A nanobody against a Pseudomonas methyltransferase-family protein

The starting design is a nanobody that sits against a helix and nearby loops of its target, a Pseudomonas protein containing a methylated-DNA-[protein]-cysteine S-methyltransferase DNA binding domain. All structures and binding effects here are computed predictions, and none is measured.

Target: MPHSRFQHSDTPETRQAALFGVMAEIPPGKVVSYGQLAELAGLGRAARWVGRTLSRLPEGTTLPWHRVIGADGRISLPSDSLPGIEQRQRLRAEGIIFHNDQVDMRRHRWNPLQACE

Starting design: QVQLVESGGGSVQPGGSLRLSCVVSGYYDSVSLMGWFRQVPGKGLEWVSGIRRSSGTTYYADSVKGRFTISQDNAKNTVYLQMNSLKPEDTAMYYCAAHVPPSGDEPGKFYWGKGTQVTVSS

Predicted structure:
């Protein structure tokens, strides 16, 4: 496990590296919640921090921020906003199924730890 | 700050074409997304099309896909909406919109133009 590469302190830079590393592995057509992403990255209960960090990603990023959504399958960005519309369009293009503006989490949640072993 | 000025609206017969323009003044390089919305009398605001400035990736509402094309000319700070095969149900006030994401202590902001009228009738 390539964790703890910054052994002496838990810094914003090491937390971001952990987050981005896990995030980059989310497959097309799959989603995670903010809290799930935090747990997978070894950050504990850090859903709010994850949300703030994703909101500050630089323009032109290739990280799949669009695959990170609310635990209930809802997208936090409003459906009448340009960024909220973009996220929904990108997810639909990957085959994500929505019911009443809610992602079908039974079908689309990424479960990498469930398949380990 | 960002200001948006639409132009190119007008009256056309069904099956006709119009090209809308949206000229952006101010901090164009801070804009992440541009888009078009429309408001049909008696209905709420409807999203039509969008474009991500950095990648040029385009998005369309199902009702206009295949008929409308959004494009950008970043040298002129301008976004276009080419509207072909116009139908009476496309009659609306069309608004250009821009999103500037959060930066430092500044919250994200949405900017809107004043709109340009499109009327499709015989």

Numbering is sequential along each chain, rather than following an antibody scheme. The binder's L33, F37, W47 and H99 cover the target's hydrophobic L82, P83 and I85, while its F110 rests against the target's S81 and P83. In CDR2, R52 forms salt bridges with the target's E59 and E86, S54 hydrogen-bonds to E59, and the binder's Y59 hydrogen-bonds to E86. Each trial edits the baseline, the best design so far, which is initially this one.

What is the predicted effect of G35V with G104R on binding? Strongly negative. G35 in CDR1 only grazes the target's L82, and G104 in CDR3 has no lasting contact. The variant cannot be placed reliably, though crowding at position 35 or lost loop flexibility could explain the result.

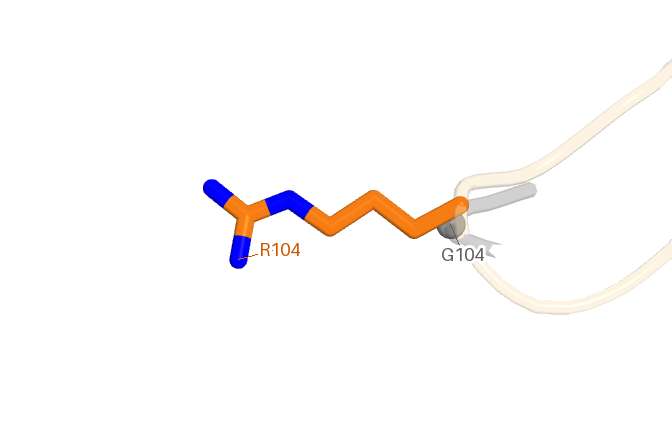
G104R overlaid on the earlier pose, with the old side chain gray and the new orange; target residues, blue in close-ups, are too distant to appear. Throughout, dashed lines are the polar contacts of just the one model drawn; the text counts only contacts that most of the models share.

Do S32V and Y59A make the modelled association less stable? Yes, much less, and the pose becomes uncertain. S32 in CDR1 merely brushes the target's E59. Alanine cannot replace the binder Y59's hydrogen bond to E86 or its packing against E86, Q89 and R90, making that edit the likelier cause.

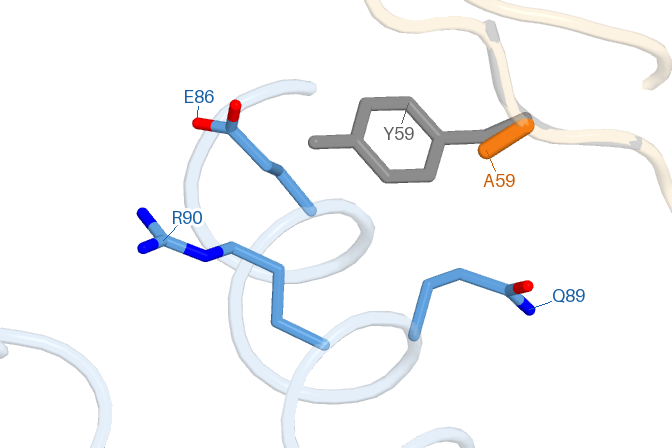
Y59A overlaid on the earlier pose, with the target's E86, Q89 and R90.

How is binding expected to fare with R52F and H99R? It is severely impaired, with no dependable pose. Phenylalanine cannot form R52's salt bridges, while arginine brings a charge to the CDR3 position covering the target's L82 and P83. Either could be costly.

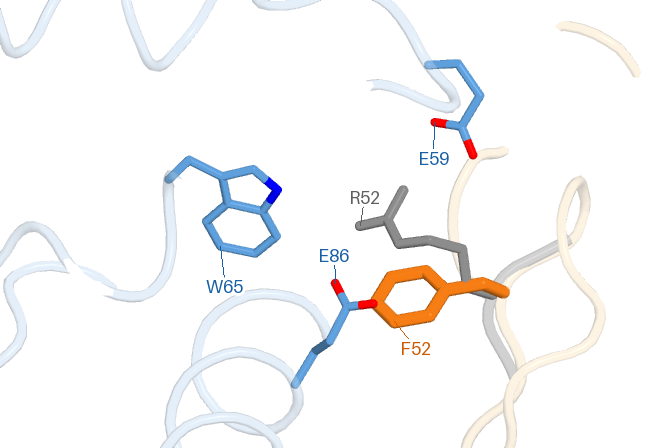
R52F overlaid on the earlier pose, with the target's E59, W65 and E86.

What effect do S54E and A97F have on predicted binding? A large negative one, leaving the placement unresolved. Glutamate replaces a hydrogen-bond donor to the target's E59 with a like charge. A97 in CDR3 only skims the target's L82, and a ring may not fit there.

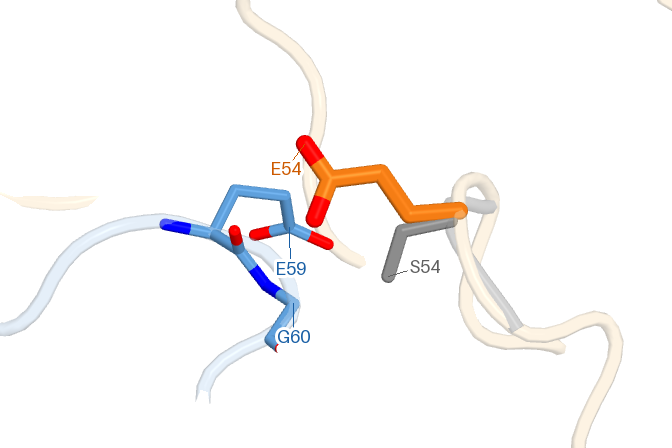
S54E overlaid on the earlier pose, with the target's E59 and G60.

Do L33I and G35N destabilise the computed complex? Yes, greatly, and no reliable pose emerges. L33 in CDR1 lies against the target's L82, P83 and E86. Isoleucine keeps its hydrophobicity but changes its shape, and asparagine adds polar bulk near L82.

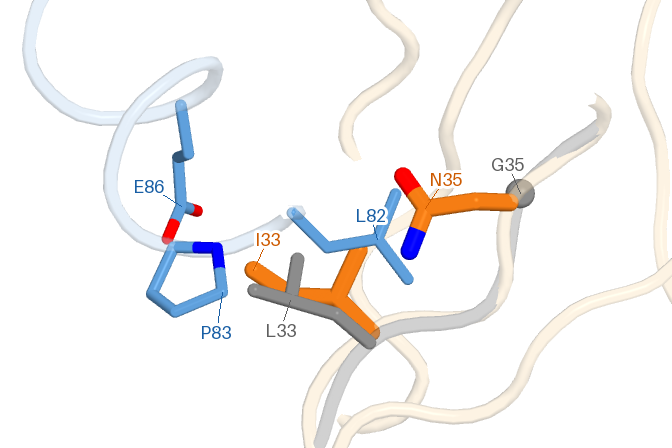
L33I and G35N overlaid on the earlier pose, with the target's L82, P83 and E86.

What is the predicted binding outcome of L33M with G35R? Heavily impaired binding, again without a settled pose. Methionine could plausibly mimic leucine, but a long, charged arginine seems poorly suited to the space beside the target's L82.

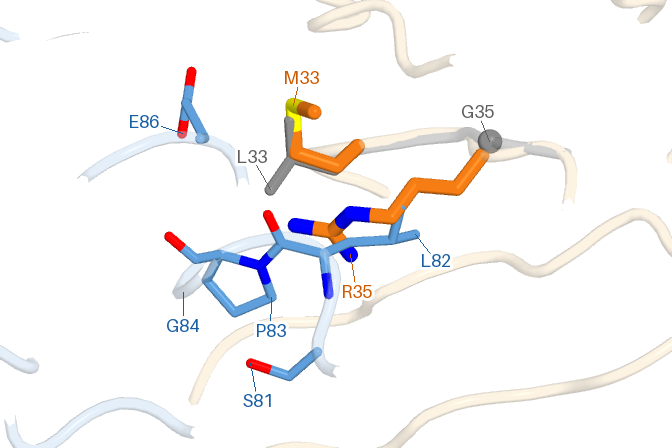
L33M and G35R overlaid on the earlier pose, with the target's S81, L82, P83, G84 and E86.

What is the effect of S55D and F110D on modelled binding? Positive, and this variant becomes the baseline. Position 55 in CDR2 makes no steady contact either way. In CDR3, the ring against the target's S81 and P83 gives way to an aspartate that just grazes S81 and L82. The binder's R52 also now lies near the target's like-charged R90. These contacts do not explain the gain.

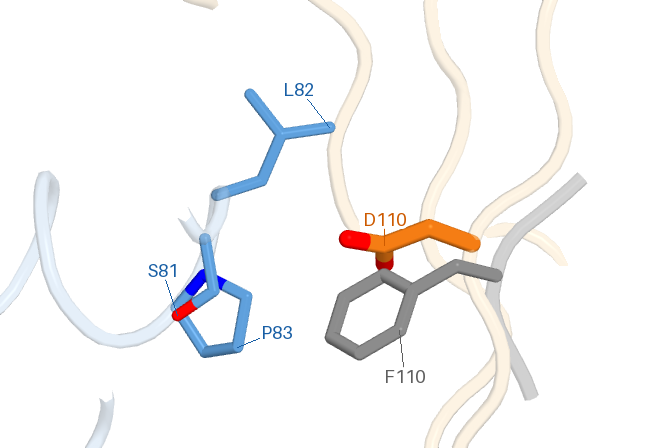
F110D with the target's S81, L82 and P83.

Do Y59H and D110I make the predicted association less stable? Yes, far less, with no trustworthy pose. In this baseline, the binder's Y59 hydrogen-bonds to the target's E86 and R90, which the shorter histidine may not reach. Isoleucine also removes the newly acquired charge at 110.

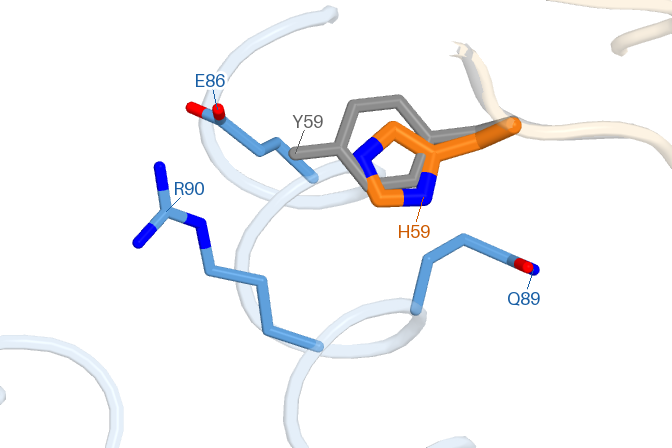
Y59H overlaid on the earlier pose, with the target's E86, Q89 and R90.

How does computed binding respond to L33K with H99W? It is greatly impaired. Both new side chains keep the old packing partners, K33 adds a salt bridge to the target's E86, and the binder's S32 settles against E59. However, R52 loses its bridge to the target's E59, suggesting that the new contacts disturb a better arrangement.

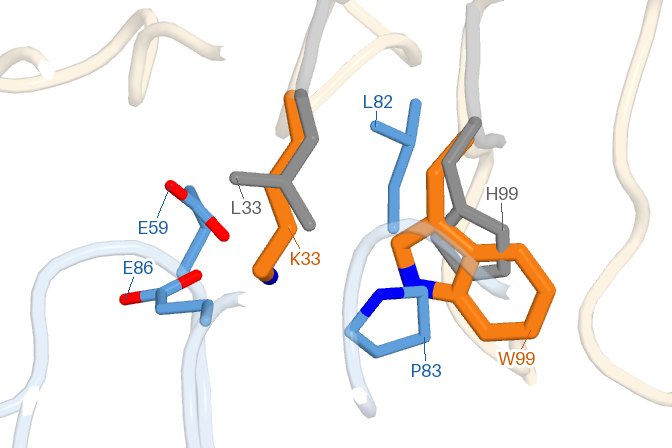
L33K and H99W with the target's E59, L82, P83 and E86.

What effect are S54Y and A97Y expected to have on binding? A strongly negative one. Y54 lies against the target's E59 and G60 but lacks serine's hydrogen bond. Y97 presses on the target's L82 and hydrogen-bonds to its backbone, while the binder's F37 and H99 lose their packing against L82. The added ring appears to displace existing partners.

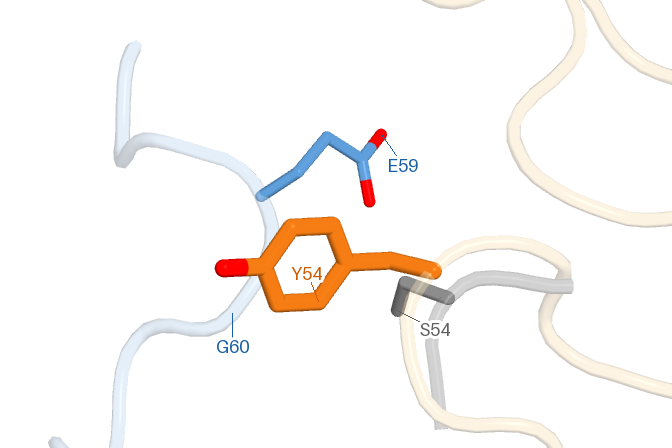
S54Y with the target's E59 and G60.

Do R52Y and A97V destabilise the modelled association? Yes, severely, and the pose is in doubt. Tyrosine would ease any repulsion from the target's R90, but it forfeits the salt bridges to E59 and E86. Valine may also crowd the target's L82.

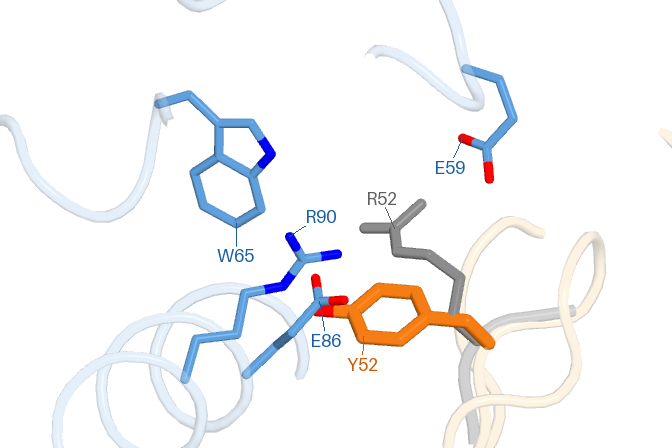
R52Y overlaid on the earlier pose, with the target's E59, W65, E86 and R90.

What is the predicted binding outcome of R52H with A98Y? Badly impaired binding, with no convincing placement. Histidine is shorter than arginine and mostly neutral, so it is unlikely to span the target's glutamates. Tyrosine greatly enlarges A98, a CDR3 residue that only brushes the target's L82.

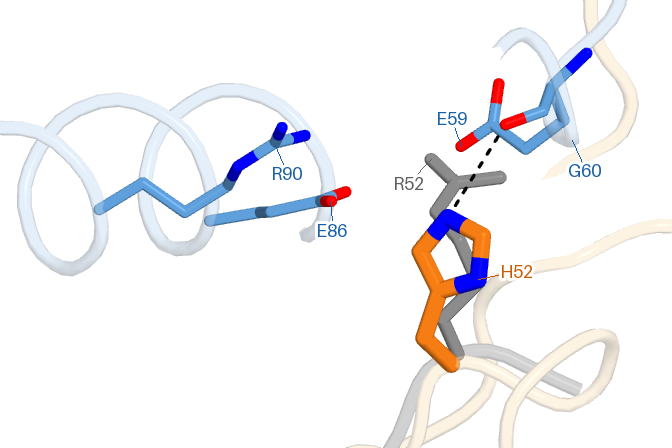
R52H with the target's E59, G60, E86 and R90.

What is the computed effect of L33M and R52Y on binding? Sharply negative, with an uncertain pose. Each edit has appeared with another partner, but neither alone. Losing the positive charge facing the target's E59 and E86 would fit every result at position 52.

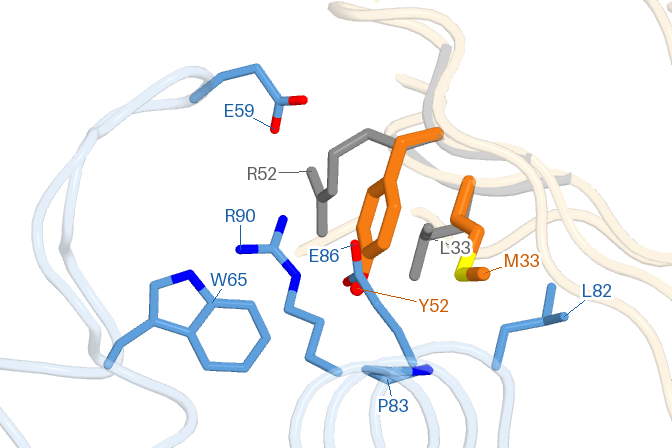
R52Y and L33M overlaid on the earlier pose, with the target's E59, W65, L82, P83, E86 and R90.

Do A98I and H99L make the predicted complex less stable? Yes, much less, and it has no reliable pose. Both add hydrophobicity near the target's L82, with position 99 also facing P83. This patch may need a particular shape more than extra nonpolar surface.

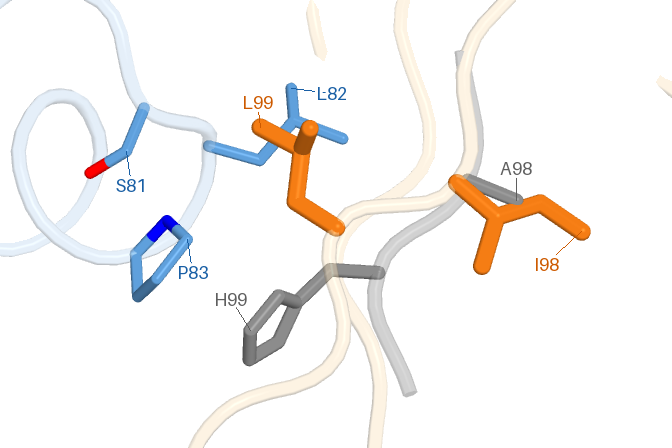
H99L and A98I overlaid on the earlier pose, with the target's S81, L82 and P83.

How does modelled binding fare with L33F and A98V? It is impaired. F33 keeps the target's L82 and E86 but loses P83, and V98 only grazes L82, as alanine did. The binder's D110 gains packing and a backbone hydrogen bond with L82, and R52 now rests against R90. Yet R52 and S54 lose their bonds to the target's E59, which probably outweighs those gains.

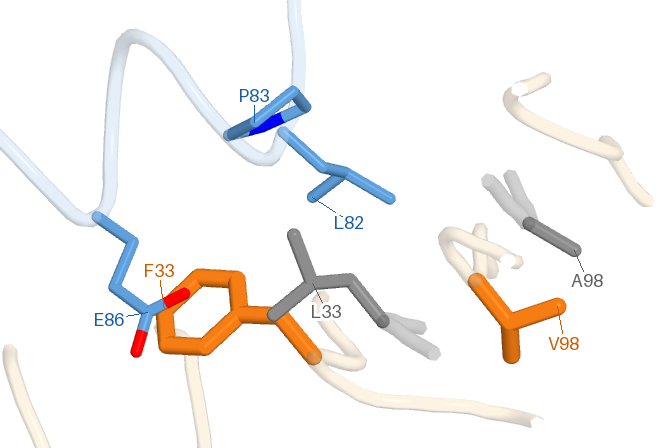
L33F and A98V with the target's L82, P83 and E86.

What is the predicted effect of D55S with S103V on binding? Positive, making this the baseline. Position 55 returns to serine, and neither it nor position 103 in CDR3 makes steady target contact before or after. The binder's R52 is no longer close to the target's R90. Reduced repulsion may help, although neither edit can be credited alone.

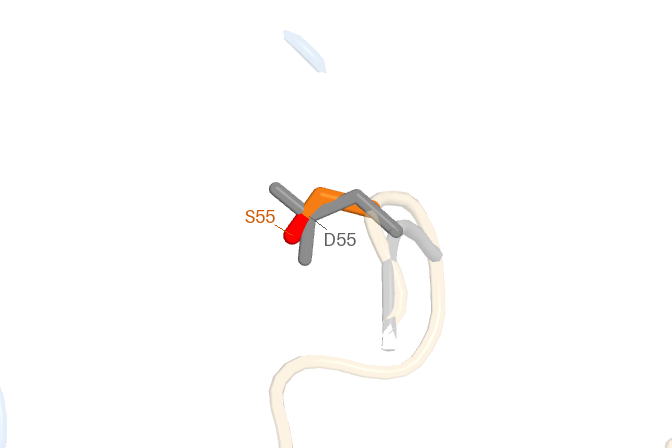
D55S, with no target residue near enough to be drawn.

Do G35S and H99K destabilise the computed association? Yes, greatly, leaving no dependable pose. Even serine may be too large at position 35, and lysine exchanges the ring covering the target's L82 and P83 for a flexible, charged chain.

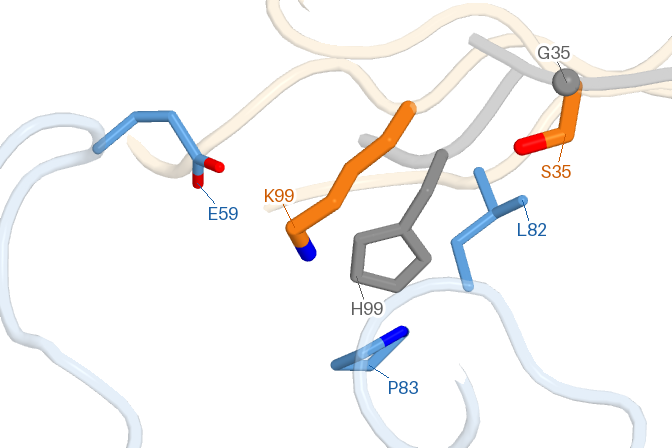
H99K and G35S overlaid on the earlier pose, with the target's E59, L82 and P83.

The best design overall carries F110D and S103V. It is predicted to bind far better than the start, with a confidently modelled interface.

Final design: QVQLVESGGGSVQPGGSLRLSCVVSGYYDSVSLMGWFRQVPGKGLEWVSGIRRSSGTTYYADSVKGRFTISQDNAKNTVYLQMNSLKPEDTAMYYCAAHVPPVGDEPGKDYWGKGTQVTVSS

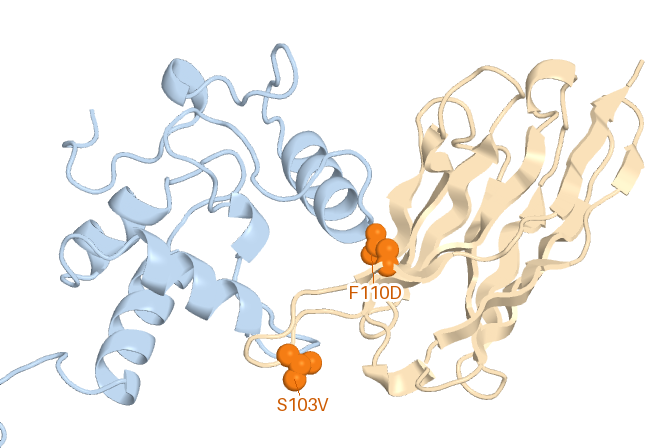
The final complex, with the target pale blue, the binder pale orange and side chains that differ from the start as orange spheres.

The predictions favor preserving the original core. The target's L82, P83 and I85 want close-fitting aliphatic and ring-shaped partners, supplied by the binder's L33, F37, W47 and H99. Its E59 and E86 suit a long, positive side chain at binder position 52, a small hydrogen-bond donor at 54, and a tyrosine at 59 that also lies along the target's Q89 and R90.

The models disfavor enlarging the binder's G35, A97 or A98 near the target's L82, and trading the bonds to E59 for new contacts elsewhere. Because every trial pairs edits, these preferences remain inferences. The room for predicted improvement lies outside the core, in CDR3, where V103 and D110 are favored together for reasons the contacts leave unclear.